How does a small helical protein grip a surface that offers so few large side chains? The site in this case, on an EthD domain-containing protein from Diatrypaceae, combined an alanine-rich helix with a proline-studded stretch of chain and scattered charges of both signs. A 74-residue minibinder faced it with two helices.

Target sequence: MEVLTTLILAYPRGAEINLDYYVSSHLALALPPIKKAGLRRWRVTKDARAAPGGAAGDWEVVVLLEFDDLASIAALTAPGTEADRAAAAADLPNYSKLPPVKWVVEEVASGEVAA

Starting binder: MSEESRQLLKALYLFIIHYKNLLKFEKEATESQKRPSVFPELEETLQEIIQTAQKLKESLERDRAAGIPPGASQ

Predicted complex (target, then binder):
């Protein structure tokens, strides 16, 4: 059974992300091995404003990497991935002053809203 | 050196570079007091270094047993 699974990379406030470099250069380095592991969709978001009535959030940039299941996530660290993972990790100072916090979520429910 | 050993050596080098970058970030976080500590990432990266070095040692032992010298390309 497939359960939509998302790897979240959240860059904290103060990271000062260079988004032009991230999207144009870092992803060109990082995505190919992730695509081989079964990446279905990726999204890069930035902090726009506090929600109405709320405080500003703690995350400057949140990256969402969607996969078909947890097995795809495990493939990201399979034997033979070390050099690709290390290269992506070592690129960090070219676009950020802080590493991301990372975690995995599973989709519990979803729906489309009719027009 | 086999392709496996070459890739592991490359990984080891790049993880050490990443570790050094994180040490710089931790120094800057301490000075600013506004940034979170990167100790968890430092620990994670150190574990990657240790594991990659062990894998490289084992890979080089396999190379030697197969007659592949460490200085040769595959």
């Amino acid at each position: 059974m497939e359960v939509l699974t998302t790897l979240i990379l959240a860059y904290p406030r103060g990271a000062e992300i260079n988004l032009d470099y991230y999207v144009s250069s870092h992803l060109a380095l990082a995505l190919p091995p992730i695509k081989k592991a079964g990446l279905r969709r990726w999204r890069v978001t930035k902090d726009a404003r506090a929600a109405p009535g709320g405080a500003a959030g703690d995350w400057e940039v949140v990256v969402l990497l969607e996969f078909d299941d947890l097995a795809s996530i495990a493939a990201l660290t399979a034997p033979g991935t070390e050099a690709d993972r290390a290269a992506a990790a070592a690129d960090l100072p070219n676009y950020s002053k802080l590493p991301p916090v990372k975690w995995v979520v599973e989709e519990v429910a979803s729906g489309e809203v009719a027009a | 050196m086999s392709e496996e050993s070459r890739q592991l050596l490359k990984a080891l080098y790049l993880f050490i570079i990443h570790y050094k970058n994180l040490l710089k970030f931790e120094k800057e976080a301490t000075e600013s007091q506004k940034r979170p500590s990167v100790f968890p990432e430092l620990e994670e990266t150190l574990q990657e270094i240790i594991q990659t070095a062990q894998k490289l040692k084992e890979s080089l032992e396999r190379d030697r047993a197969a007659g592949i010298p460490p200085g040769a390309s595959q």

All structures and effects on binding described here came from computational prediction, with no laboratory measurement. Each variant was made from the best design so far, called the parent, and compared with it.

## Variant 1: F15H and R35V

The binder's F15 rested on target A86, while its R35 formed a salt bridge with target E16 and lay against K97 and L98. The predicted consequence of F15H with R35V was much poorer binding. No reliable bound arrangement emerged. Either a more polar ring over alanine or the removal of the bridging charge could have been responsible.

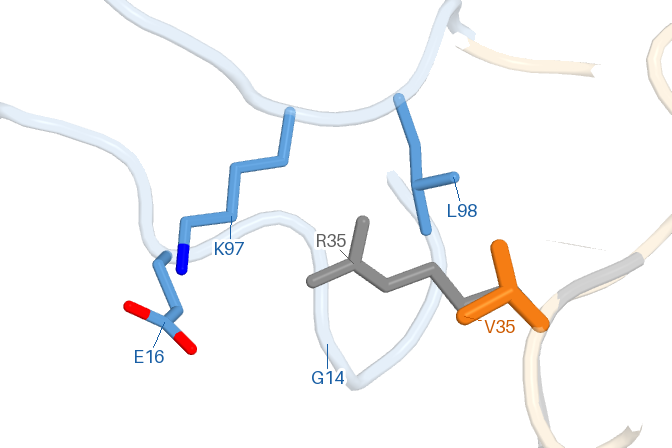
R35V near target E16, K97 and L98, with the old side chain in gray, the new one in orange and target residues in blue. The close-ups each come from a single predicted structure, whose polar contacts are dashed; a bond that most other predictions lack is treated as absent in the text.

## Variant 2: H18M and F25W

Binder H18 touched target A89 and hydrogen-bonded to its backbone, and F25 lay among target L92, P93, K97 and P99. Bearing H18M and F25W, the binder was predicted to bind far less strongly. Its position on the target became uncertain. Methionine could not replace histidine's hydrogen bond, and tryptophan may have been too large, but the two effects could not be separated.

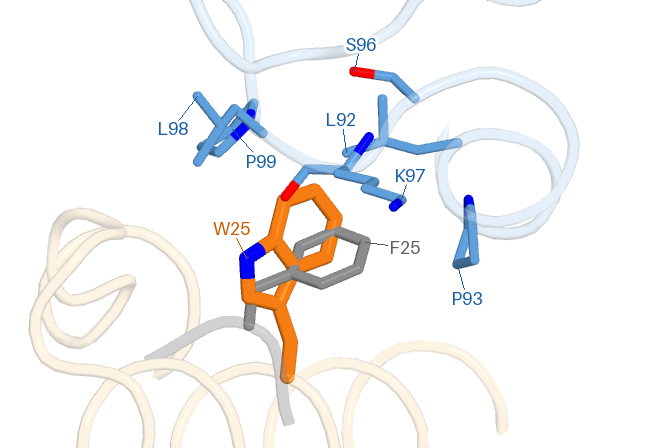
F25W among target L92, P93, K97 and P99.

## Variant 3: K10L and F15M

The binder's K10 only grazed target A83, and F15 covered A86. For predicted binding, K10L with F15M was highly detrimental. The model could not place this variant with confidence. A flexible methionine may have been a poor stand-in for a flat ring, though the leucine could also have contributed.

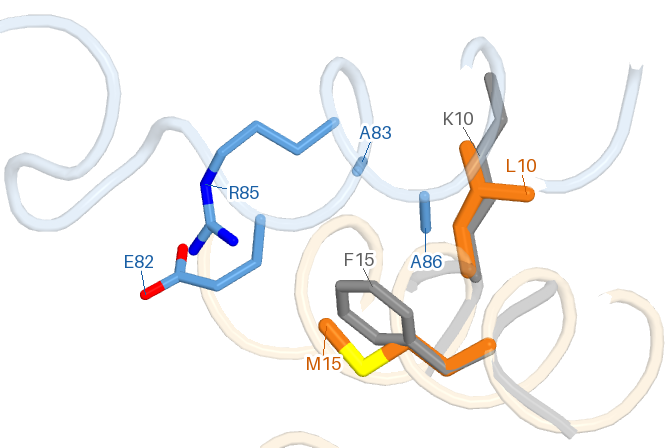
F15M and K10L near target A83 and A86, with the variant laid onto the earlier design's pose.

## Variant 4: E48R

On the binder's second helix, E48 formed a salt bridge with target R85. Once E48R was made, the modelled interaction was severely undermined, and no dependable complex remained. The likely cause was the loss of the acidic partner for R85, perhaps aggravated by setting one positive charge against another.

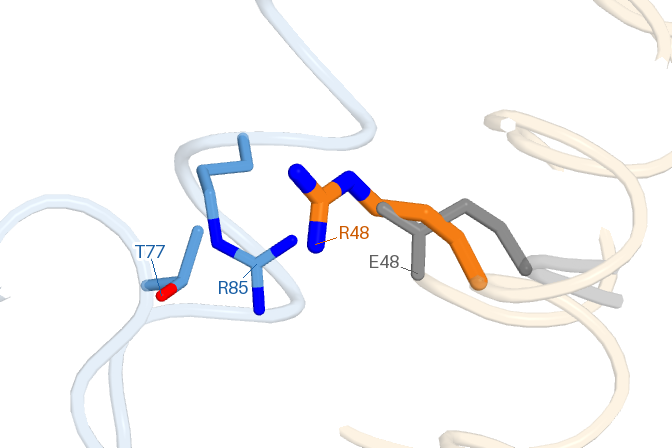
E48R beside target T77 and R85.

## Variant 5: L8D and H18F

Binder L8 leaned against target E82, and H18 held the backbone of A89. Against the parent, the variant with L8D and H18F was expected to bind far more weakly. It had no well-defined binding mode. Both substitutions were suspect: aspartate would bring a negative charge toward E82, and phenylalanine kept a ring but lacked the nitrogens needed for hydrogen bonding.

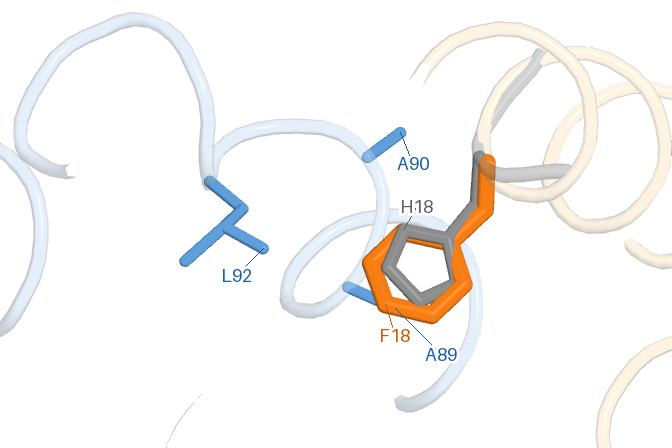
H18F near target A89, A90 and L92, with the variant laid onto the earlier design's pose.

## Variant 6: N21G

N21, on the binder's first helix, sat against target P93. Relative to the parent, N21G greatly weakened the predicted association. The glycine made no lasting contact with the target. Removing the side chain probably left the proline ring uncovered, and glycine's backbone freedom may also have loosened the helix.

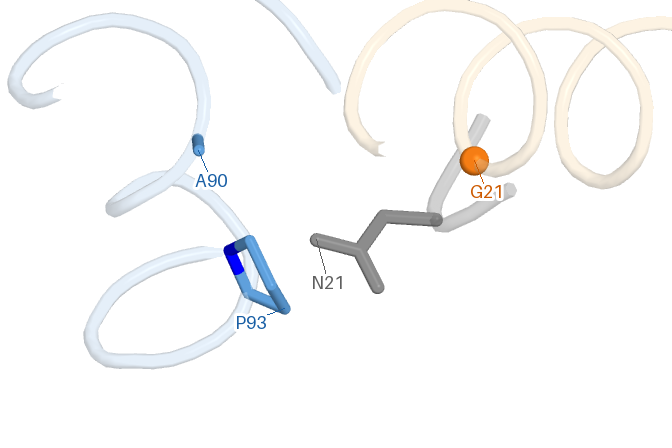
N21G next to target A90 and P93.

## Variant 7: L8V and A11Y

Binder L8 touched target E82, and A11 fitted against E82 and A83. With L8V and A11Y together, computed binding worsened sharply, and the placement of the binder could no longer be trusted. Where a methyl group already reached the target helix, a tyrosine plausibly had too little room. Valine, shorter than leucine and less suited to helices, may have added to the cost.

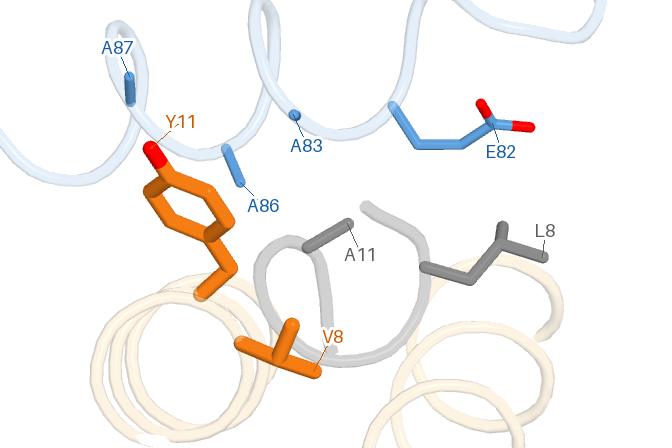
A11Y and L8V facing target E82, A83, A86 and A87.

## Variant 8: H18I

The binder's H18, with its hydrogen bond to the backbone of target A89, was here changed alone. Carrying H18I, the binder was predicted to hold the target much less firmly. No convincing docked structure was obtained. This suggested that nonpolar bulk could not replace a ring able to hydrogen-bond to the target's main chain.

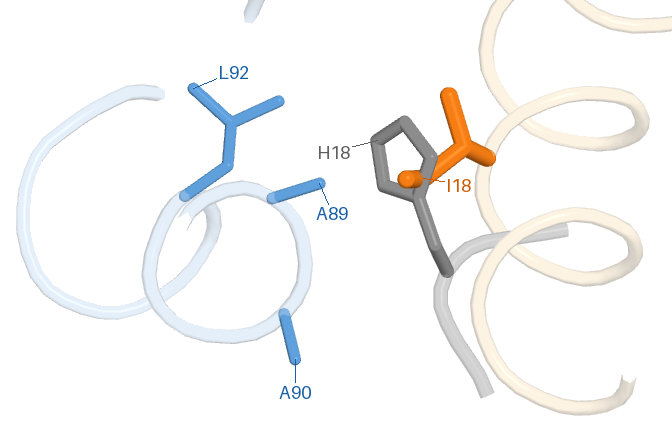
H18I opposite target A89, A90 and L92.

## Variant 9: Y13R and P36I

Binder Y13 had no persistent target contact, while P36, in the second helix, rested on target P12. As far as predicted binding went, Y13R with P36I was beneficial, and this variant became the parent.

The new arginine likewise stayed clear of the target, and I36 kept the contact with P12. Nearby, binder Q33 gained a hydrogen bond to the backbone of target G14 and contacts with G14 and L98. Replacing a rigid proline may have let this segment settle against the target's loops, although neither substitution was tested alone.

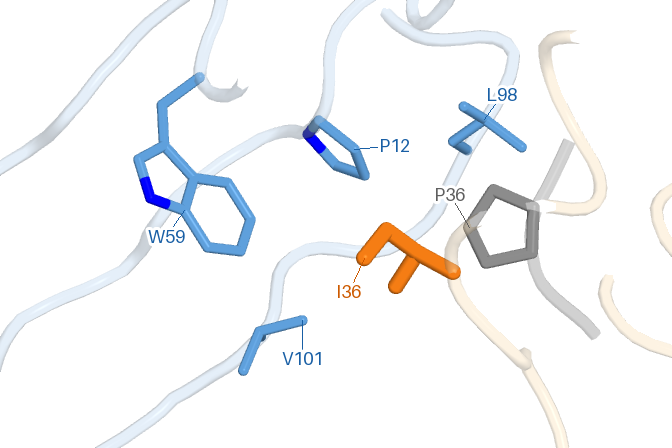
P36I among target P12, W59, L98 and V101.

## Variant 10: R35Y

In the new parent, binder R35 formed a salt bridge with target D58 but also lay near the positive charge of target R13. With R35Y in place, the predicted interaction was weakened, and the substitution was dropped.

The tyrosine merely brushed target R13. Binder I36 gained a contact with V101, but Q33 lost its hydrogen bond and packing with G14. Those losses, along with the broken salt bridge, apparently outweighed any relief of charge repulsion.

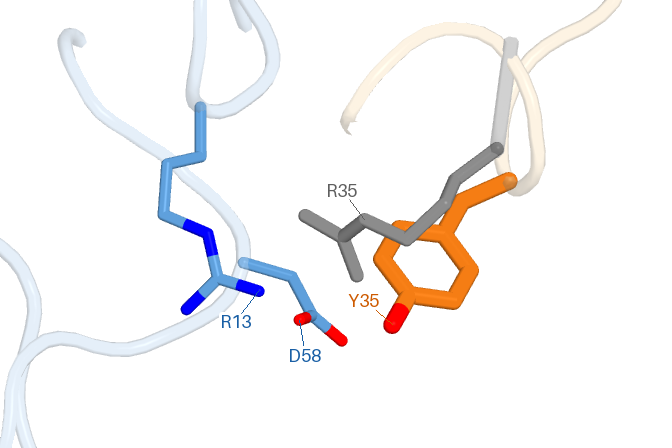
R35Y near target R13 and D58.

## Variant 11: A11D and K55R

Binder A11 nestled against target E82 and A83, and K55 formed a salt bridge with E82. The variant combining A11D and K55R was predicted to bind far more weakly than its parent.

D11 kept alanine's contacts and added a hydrogen bond to the backbone of A83. R55 still bridged to E82 and lay against it, but came close to the positive R85. Meanwhile, binder L8 lost touch with E82, and L14 with A87. Like charges near either new side chain, and a looser fit of the first helix, may have cost more than the hydrogen bond returned.

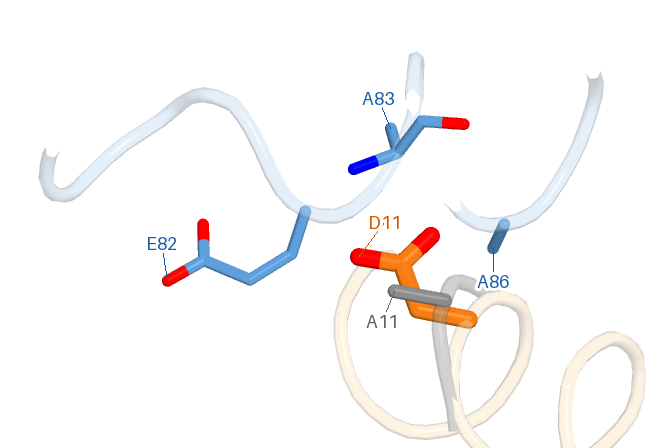
A11D against target E82, A83 and A86.

## Variant 12: E48I

Binder E48 still paired with target R85. Compared with the parent, E48I drastically weakened the computed association and left the binding geometry unresolved. Since an uncharged replacement was also so costly, repulsion was not needed to explain the earlier E48R result. The common factor was the missing carboxylate.

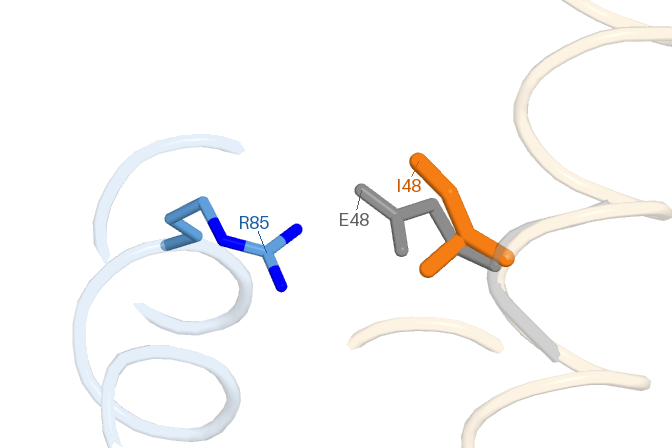
E48I near target R85, with the variant laid onto the earlier design's pose.

## Variant 13: F15W

The binder's F15 now lay across target R85 and A86. Under F15W, predicted binding held at about the same level, and the parent was retained. Tryptophan kept both contacts and extended to A89. The position seemed to have room for a larger aromatic ring, but the extra contact brought no evident benefit.

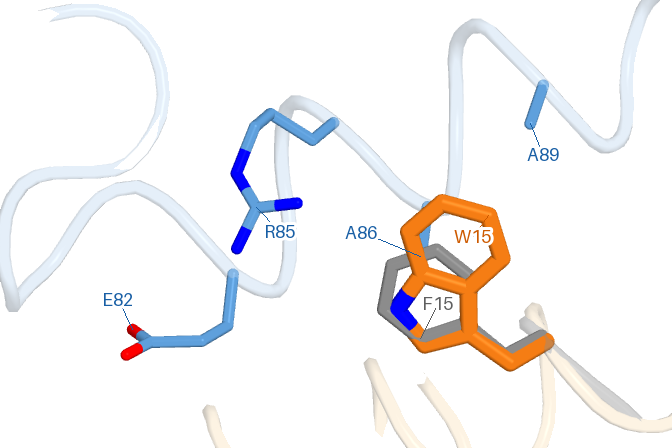
F15W over target R85, A86 and A89.

## Variant 14: H18Y

In the parent, binder H18 touched target A89 and L92 and retained its hydrogen bond to the A89 backbone. With the H18Y substitution, the binder was expected to bind far less strongly.

Tyrosine contacted A89, A90 and L92, but the hydrogen bond was gone, probably because its hydroxyl lay farther out than histidine's ring nitrogens. Every replacement tried here was consistent with a need for a precisely placed polar group, for which broader packing did not compensate.

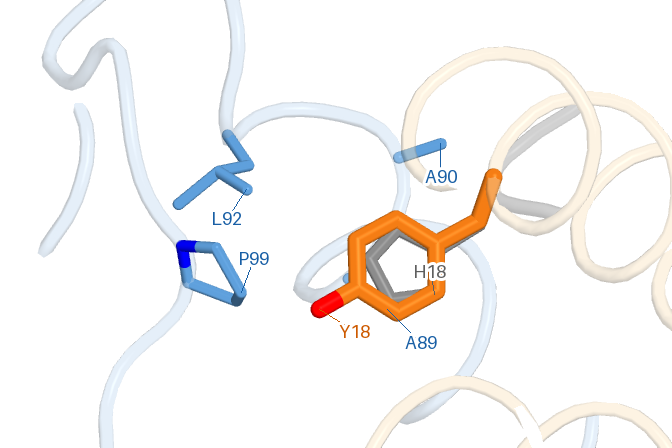
H18Y among target A89, A90, L92 and P99.

## Variant 15: I17V

I17, on the binder's first helix, made only glancing contact with target A90. In terms of modelled binding, I17V was essentially neutral, so isoleucine stayed. Valine skimmed A90 in the same way, suggesting that the missing methyl group had contributed little at this edge of the interface.

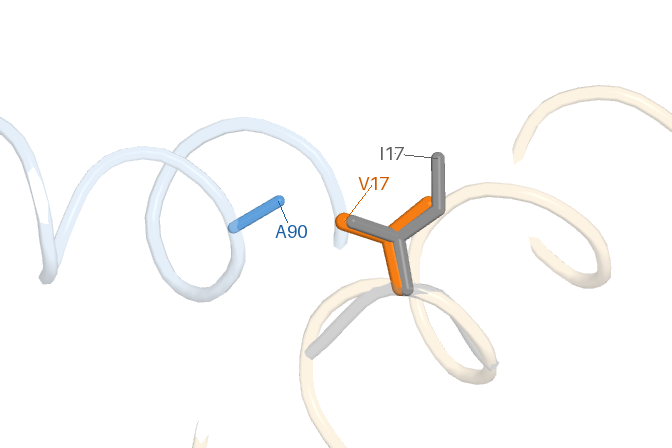
I17V beside target A90.

## Variant 16: S37A

S37, in the binder's second helix, had no consistent contact with the target. Once S37A was made, the predicted interaction was greatly strengthened, and the substitution was kept.

The alanine settled against target P99. Binder Q33 left G14 and hydrogen-bonded to the backbone of target R13 instead, while binder R35 no longer lay close to that arginine's charge. A methyl group probably suited the proline ring better than a hydroxyl did, and alanine's preference for helices may have steadied the segment.

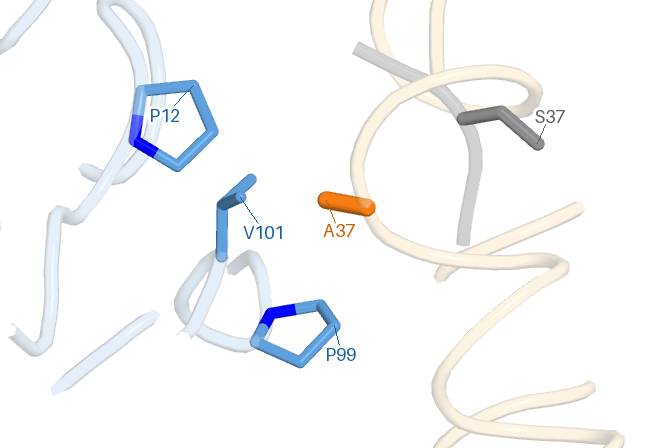
S37A near target P12, P99 and V101, with the old binder laid onto the new pose.

## The resulting design

The best design carried Y13R, P36I and S37A. It was predicted to bind far better than the starting binder, through a confidently modelled interface.

Final binder: MSEESRQLLKALRLFIIHYKNLLKFEKEATESQKRIAVFPELEETLQEIIQTAQKLKESLERDRAAGIPPGASQ

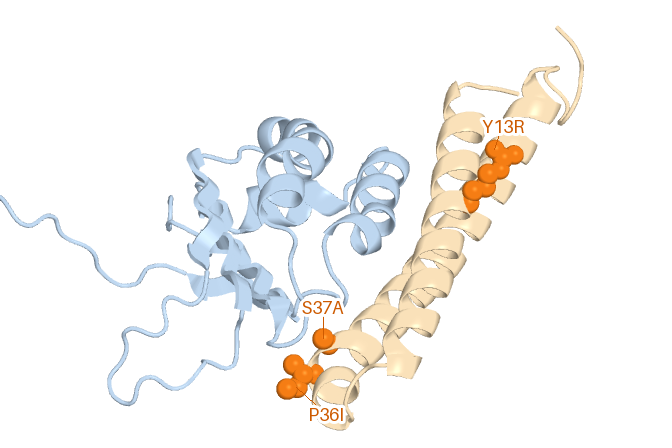
The whole final complex, with the target in pale blue, the binder in pale orange and the side chains that differ from the start as orange spheres.

Along the target's alanine-rich helix, the predictions favored a close, largely nonpolar fit from the binder's first helix: L8 against E82, a small A11 against E82 and A83, and phenylalanine or tryptophan at 15 over R85 and A86. L14 covered A86, A87 and A90. Farther along, they favored histidine at 18 for its hydrogen bond to the A89 backbone and asparagine over glycine at 21, against P93. F25 met L92, P93 and K97. The preferences at 8, 11 and 25 rested only on paired substitutions, and L14 was never varied.

On the second helix, the predictions favored alanine at 37, which joined binder L22, V38 and E41 around target P99. Beside it, I36 ended up against target W59, and Q33 reached the backbone of target R13. Complementary charges completed the modelled interface: binder E48 with target R85, K55 with E82, and E41 and E44 with K102. Of these pairs, only the first was probed by single substitutions, and both argued for keeping the acid.

The changes to avoid, according to the predictions, were replacing H18, reversing or removing the charge of E48, reducing N21 to glycine and exchanging R35 for tyrosine. More tentatively, they also weighed against bulk or negative charge at binder position 11, where the two helices met closely.